# Mutating a minibinder against the tail terminator

Our target is the tail terminator: MTTDPILFPDPQRATRDALRATLPAYGIDADVTMSRPSHTPGVPLARPHIRVRTGTPTRDTPASASALVRLTVFDRDEGAAMALAAKVEAILLAEASSSDVRSFGPVSGPVPGTDQDTGEPIALVTVQARLRPRHLRKE

We start from this minibinder: DKKFGNMPESILSKQYNAAKKKGDKELMKLFQKLIAKAHETGSSKIFNKAYEEVKKYPPNSSESKKALKRFLKKEGIL

Predicted starting complex, target first:
């Protein structure tokens, strides 16, 4: 029986990295960050942008934790944003596990929206990240 | 895990889709703005605040829709 303390990775950075690593294999050329895109309002984005924001991880046991992952997809128009968001959700649910994330589970499929600051069209997806534990060992 | 499997995000997405099925474009917009705010902040707290105002009225009523609209205006979201 292990007595090691258990840590969990940062779900926001882990999800960003998982998407960056996975999307190119599907021909998706998008910026994946933890912040809004930088662009001139009214000018179409040069590249699609995916913003990753997460809630605080919640432990179900000392050795298991999960977090909600909120993805905001910015693209040139609502249709493009919705189409990309659907692909991103599908990819996460199917194969975006990593050294930090065991799996992603469905919570909310794409919903169209409007960015509050710019008024531009976005698509909104929520998934649940199940985090991999890291054992903190005594020396 | 129960916090994430039945979270307000899933419920509000279903409510957005129900409004879409009814053709209620105003209600669709109200839910879109609420969900987008939670995504912007990375937090579900705005959902809980909205629910506390809306639950004072019968579900799926014109009163509950008006309450949601007033709440969003008060919060500067609408």

Every structure and binding outcome here is a computed prediction, with no measurement behind it.

## 1. M7L and S13F

We begin with M7L, at a binder loop position with no lasting target contact, and S13F in helix 1, where serine hydrogen-bonds to the target's S108.

Predicted affinity rises sharply, and this mutant becomes the working design. L7 makes no lasting contact either, but F13 rests against S108, and the binder's F4 and I35 gain contacts with target V107 and V111, respectively. Added nonpolar packing is a plausible reason, though we cannot separate the two mutations.

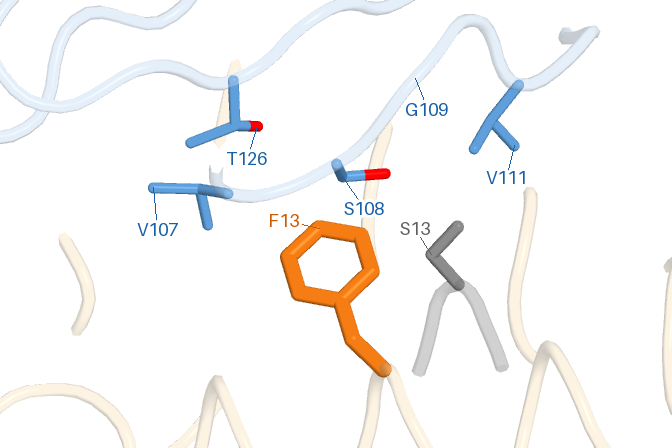
S13F near target V107, S108 and V111, with the old side chain gray, the new one orange and target residues blue. Dashes in these pictures mark polar contacts in a single prediction; only those that persist from model to model count as bonds in the text.

## 2. F4Y and H39M

F4Y adds a hydroxyl to a loop residue lying against target L68 and V107. H39M replaces a helix 2 histidine that touches target R70 and L124 and hydrogen-bonds to the L71 backbone.

The predicted effect is strongly negative, and no reliable binding arrangement emerges. Methionine's side chain cannot reproduce that hydrogen bond, which may contribute.

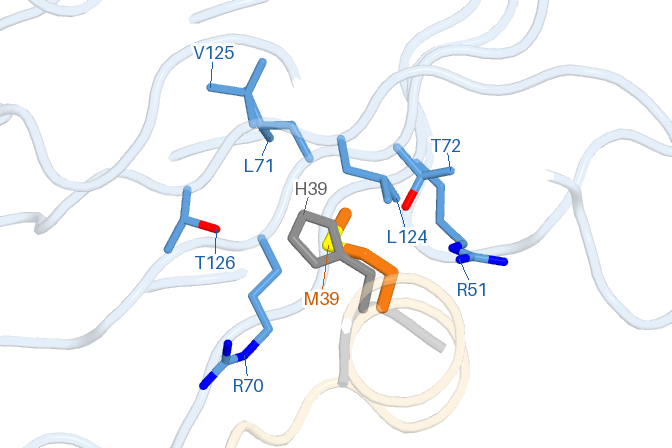
H39M, overlaid on the working design's pose, near target R70, L71 and L124.

## 3. Q32I and K37R

Both mutations sit in helix 2: Q32I where glutamine leans on target P112, and K37R where lysine grazes target Q116.

Predicted affinity falls steeply, and the binder's placement becomes uncertain. Since K37R keeps its charge, we might suspect the exchange of a flexible amide for a branched hydrocarbon.

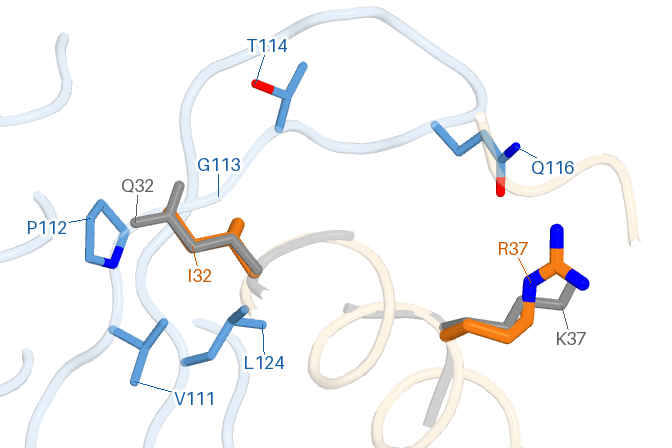
Q32I and K37R, overlaid on the working design's pose, near target P112 and Q116.

## 4. Y16W and H39F

Y16W enlarges the helix 1 ring that touches target V111. H39F changes the histidine bonded to the target's L71 backbone.

The pair is predicted to be very harmful, leaving no trustworthy complex to inspect. Phenylalanine keeps a ring but lacks histidine's nitrogens, so lost hydrogen bonding is one candidate; tryptophan's bulk is another.

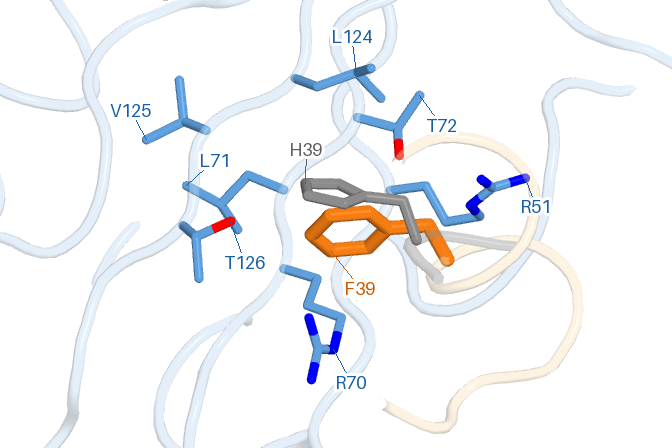
H39F, overlaid on the working design's pose, near target R70, L71 and T126.

## 5. Q32I and G76S

Q32I again replaces the glutamine beside target P112, now with G76S, at a loop glycine whose backbone hydrogen-bonds to target Q116.

Predicted affinity falls a long way, with no dependable pose. Seeing this with different companions strengthens our suspicion of isoleucine without isolating it.

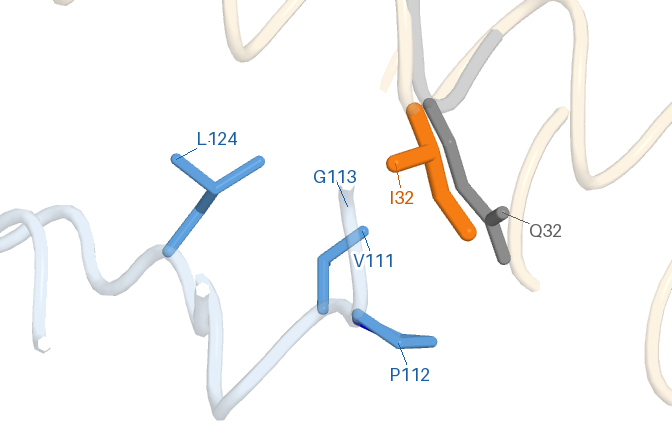
Q32I, overlaid on the working design's pose, near target V111 and P112.

## 6. Q32Y and E40R

Q32Y puts a ring at the contact with target P112. E40R reverses the charge of a helix 2 glutamate that sits near target D117 and bonds through its backbone to target R53.

The predicted effect is strongly negative. Y32 touches target V111, G113 and L124 and bonds to the T114 backbone, while R40 bonds to target Q116. However, the binder's I35, A36 and I77 lose contacts, so the larger side chains may disturb the surrounding fit.

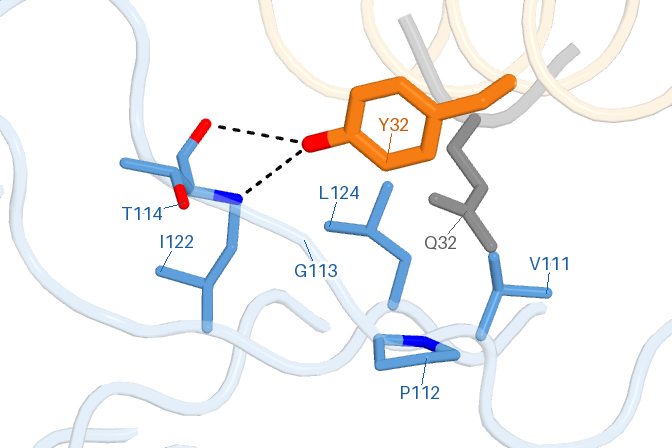
Q32Y among target V111, G113, T114 and L124.

## 7. K3L and Q32R

K3L changes a loop lysine with no regular target partner, and Q32R brings a positive charge to the contact with target P112.

This mutant is predicted to be very harmful and cannot be placed reliably. Arginine may be a poor match for the nonpolar side chains of target V111 and P112.

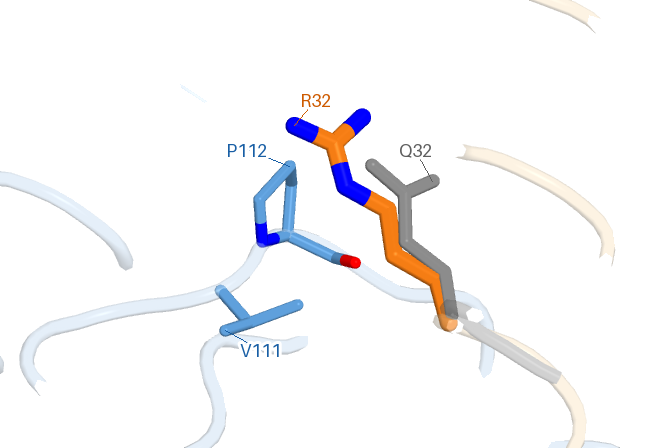
Q32R, overlaid on the working design's pose, near target V111 and P112.

## 8. F13P and H39R

F13P replaces the ring resting on target S108, and H39R replaces the histidine beside target R70 and L71.

Predicted affinity falls sharply, and no convincing pose remains. Chemistry suggests two reasons: proline can disrupt helix 1, and arginine could repel R70.

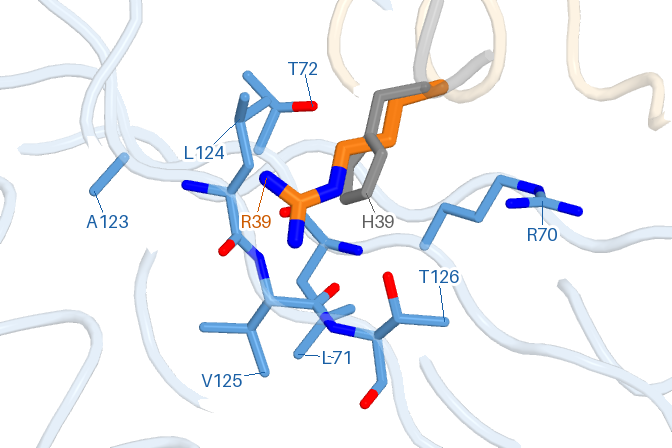
H39R, overlaid on the working design's pose, near target R70, L71 and L124.

## 9. F13A and A36L

Here F13A shrinks the side chain on target S108, while A36L enlarges a helix 2 residue tucked against target L124.

The predicted effect is large and negative, and the binding geometry is uncertain. We may be opening a gap in one place and crowding another.

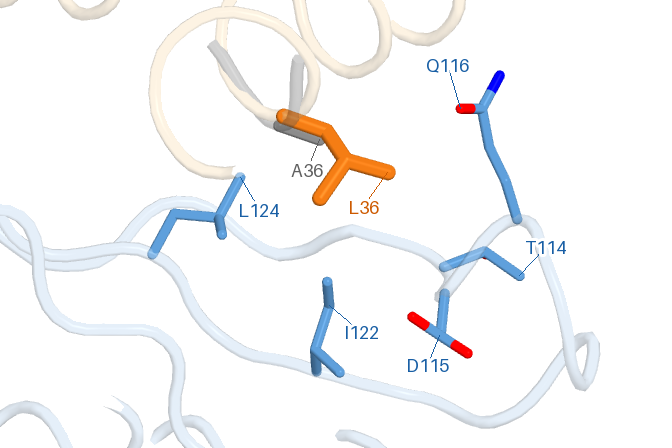
A36L near target Q116, I122 and L124.

## 10. G42N and S43A

G42N and S43A alter the loop after helix 2. The glycine backbone hydrogen-bonds to target G55 and R70, while the serine only brushes R70.

Predicted affinity falls. N42 touches target R53 and bonds to the T54 backbone, and A43 still brushes R70. Farther off, binder F4 changes partners and Q32 leaves target P112, suggesting that the altered loop shifts the binder.

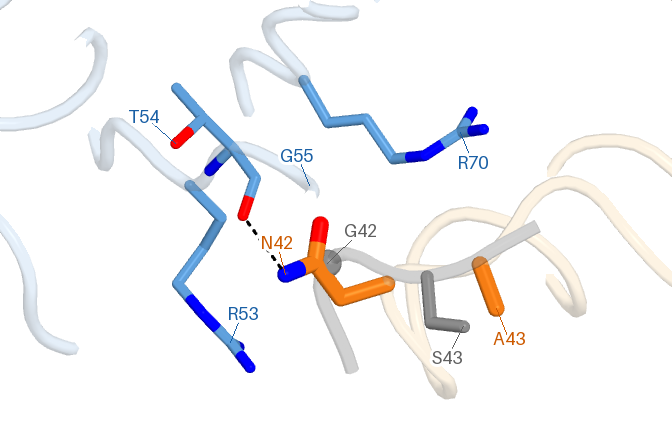
G42N and S43A near target R53, T54, G55 and R70.

## 11. F4G and F13A

F4G removes the ring on target L68 and V107, and F13A removes the one on target S108.

Together they are predicted to be very harmful, with no credible bound arrangement. Lost nonpolar surface is a likely cause, though each ring's share is unknown.

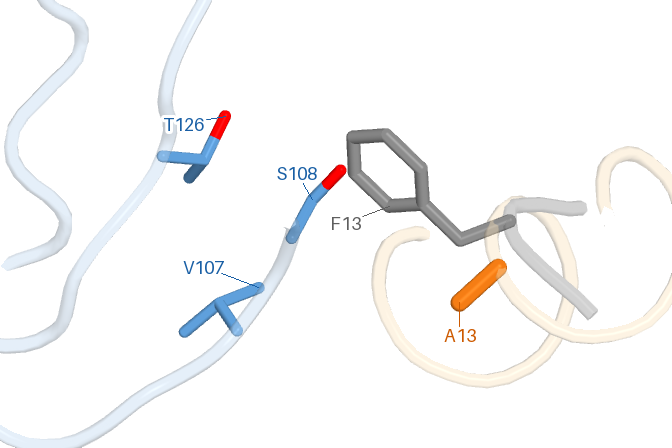
F13A, overlaid on the working design's pose, near target V107 and S108.

## 12. F4S and F47K

F4S puts a small polar residue at the contact with target L68 and V107. F47K replaces a helix 3 ring that skims target R70.

The predicted effect is negative. S4 has no persistent contact, K47 sits near the similarly charged R70, and binder H39 loses its bond to target L71. Repulsion and lost packing could both contribute.

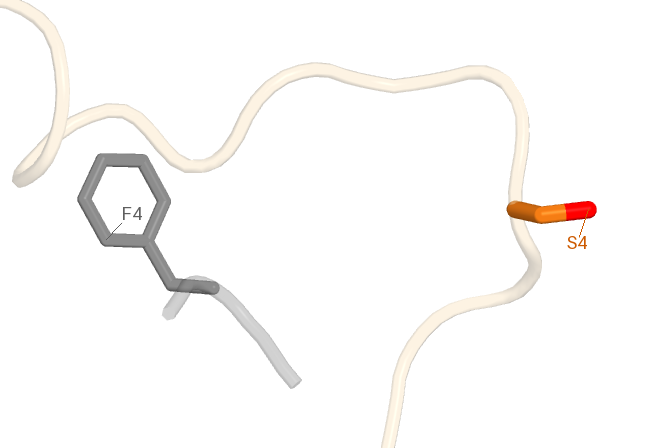
F4S, with the earlier binder overlaid on the new pose and no target residue close enough to draw.

## 13. E9D and S44D

E9D shortens the helix 1 acid that forms a salt bridge with target R70. S44D replaces a helix 3 serine hydrogen-bonded to that same arginine.

Predicted affinity rises, and both mutations join the working design. D9 keeps the salt bridge and adds packing and a hydrogen bond with target T126; D44 hardly reaches R70. Binder F13 gains target G109 and V111, and binder Y16 regains target P112, although binder F4 loses its packing. Perhaps the shorter acid seats helix 1 better, but extra negative charge near R70 could also help.

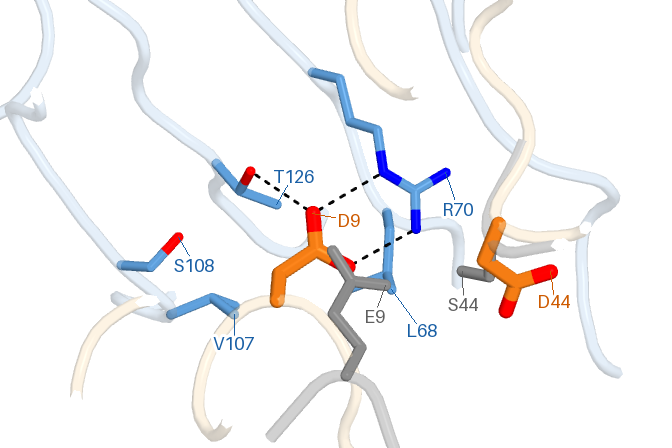
E9D and S44D near target R70, V107 and T126.

## 14. Q32V and F47W

Q32V replaces a glutamine that now both touches target P112 and hydrogen-bonds to its backbone. F47W enlarges the ring at the fringe of target R70.

Predicted affinity falls steeply. The binder sits differently, with V32 against target P62 and W47 lacking a stable partner. Glutamine may help hold the original orientation.

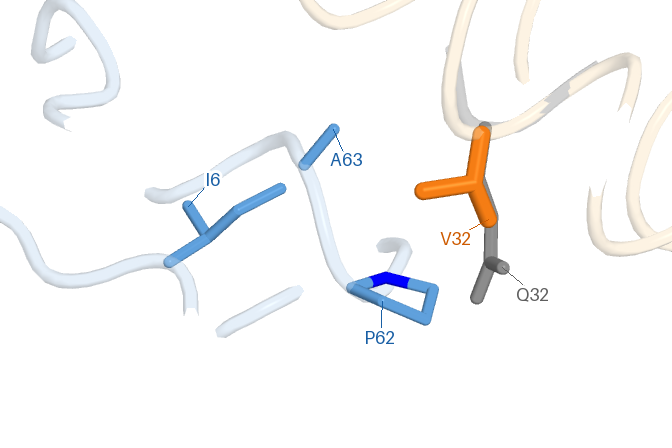
Q32V near target I6, P62 and A63, with the earlier binder overlaid on the new pose.

## 15. Y16M and A38D

Y16M removes the ring spanning target V111 and P112. A38D adds an acid in helix 2, where alanine just reaches target R70.

The combination is predicted to be very harmful. D38 forms a salt bridge with R70, but M16 keeps only V111, and binder D9 and F13 lose target T126 and G109, respectively. The new charge pair apparently cannot make up for a poorer fit along helix 1.

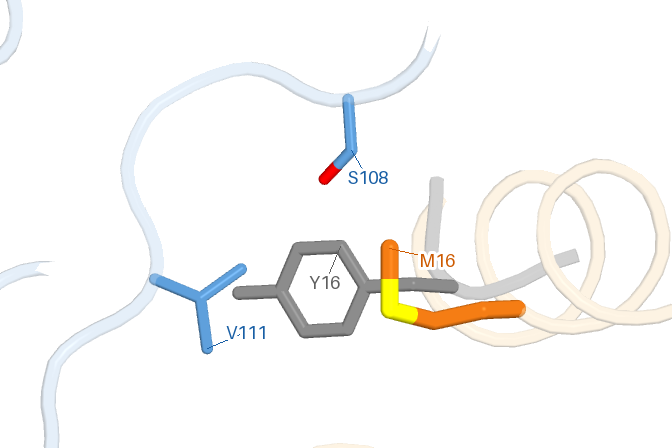
Y16M near target S108 and V111, with the earlier binder overlaid on the new pose.

## 16. Q32L and E40Y

Q32L removes the amide bonded to target P112, and E40Y removes the negative charge near target D117.

The predicted effect is strongly negative, and the pose is unresolved. Any relief from repulsion may be outweighed by the lost hydrogen bond or tyrosine's bulk.

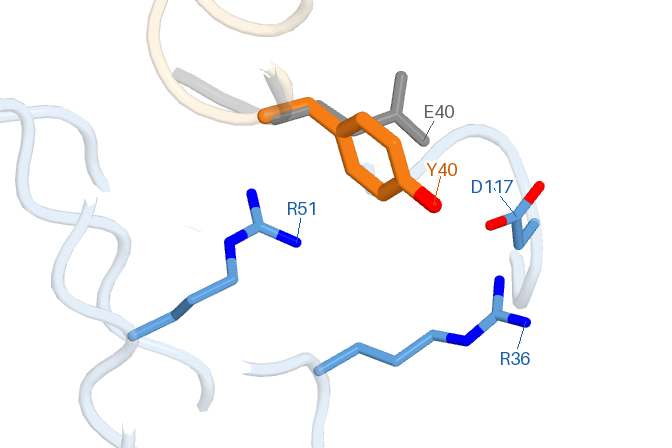
E40Y, overlaid on the working design's pose, near target R36, R51 and D117.

## 17. Q32Y and I77R

Q32Y revisits the contact with target P112, alongside I77R, at a loop residue whose backbone bonds to target Q116.

We see a large fall in predicted affinity. Y32 lies against target V111 and L124 without the P112 bond, R77 has no lasting contact, and binder D9 loses target T126. Added packing seems a poor trade for these hydrogen bonds.

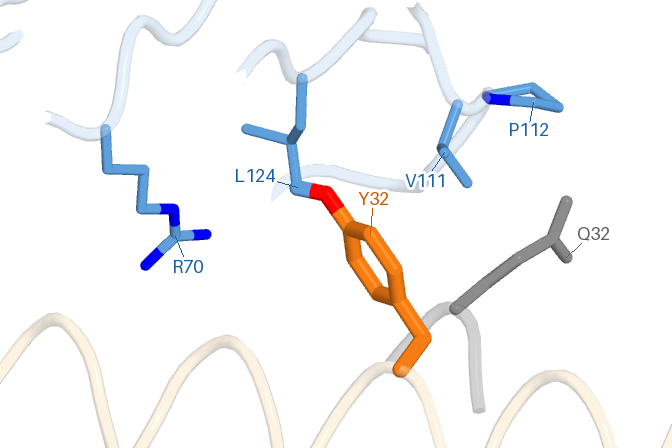
Q32Y near target V111, P112 and L124.

## 18. D9E and A38R

D9E lengthens the acid that engages target R70 and T126, while A38R replaces the alanine grazing R70.

This mutant is predicted to be very harmful. Both new residues bond to T126, but E9 lacks the salt bridge, and R38 brings positive charge against R70. Although binder D44 now pairs with R70, binder Y16, Q32 and A36 lose interactions. Repulsion and crowding are plausible causes.

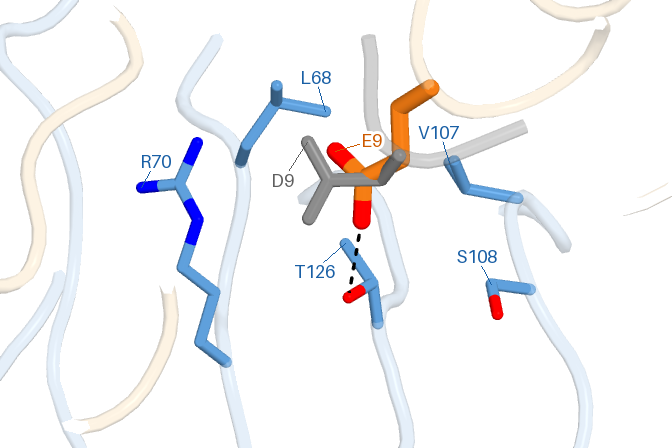
D9E near target R70, V107 and T126.

## What this target wants

The best design is mutant 13, carrying M7L, E9D, S13F and S44D, with predicted binding far better than at the start.

Its sequence is: DKKFGNLPDSILFKQYNAAKKKGDKELMKLFQKLIAKAHETGSDKIFNKAYEEVKKYPPNSSESKKALKRFLKKEGIL

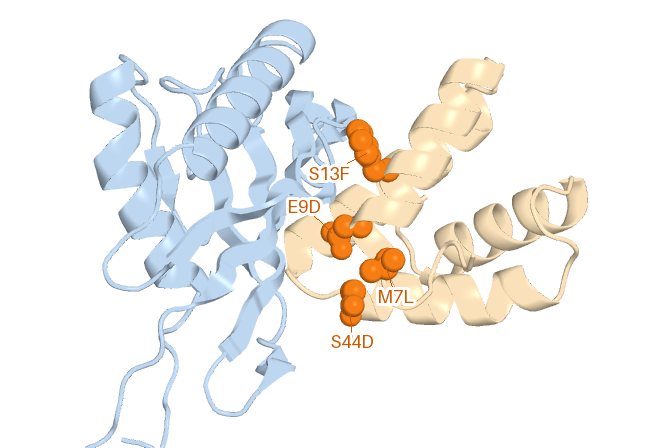
The whole final complex, with the target pale blue, the binder pale orange and side chains that differ from the start as orange spheres.

Because the mutations come in pairs, our lessons about single positions are inferences. On binder helix 1, the predictions favor a short acid at 9 for target R70 and T126, and aromatic rings, F13 and Y16, along the target's S108 to P112 stretch.

On helix 2, they favor glutamine at 32 and histidine at 39, which combine packing with hydrogen bonds to the target backbone at P112 and L71. Every mutant replacing either is predicted to bind far worse. Between them, nonpolar I35 and small A36 fit against target L124. In the binder's loops, the backbone does the work: G42 bonds to target G55 and R70, and G76 and I77 bond to target Q116.

The predictions argue against positive charge near target R70, against stripping the rings from helix 1, and against larger side chains that gain contacts of their own while their neighbors lose theirs.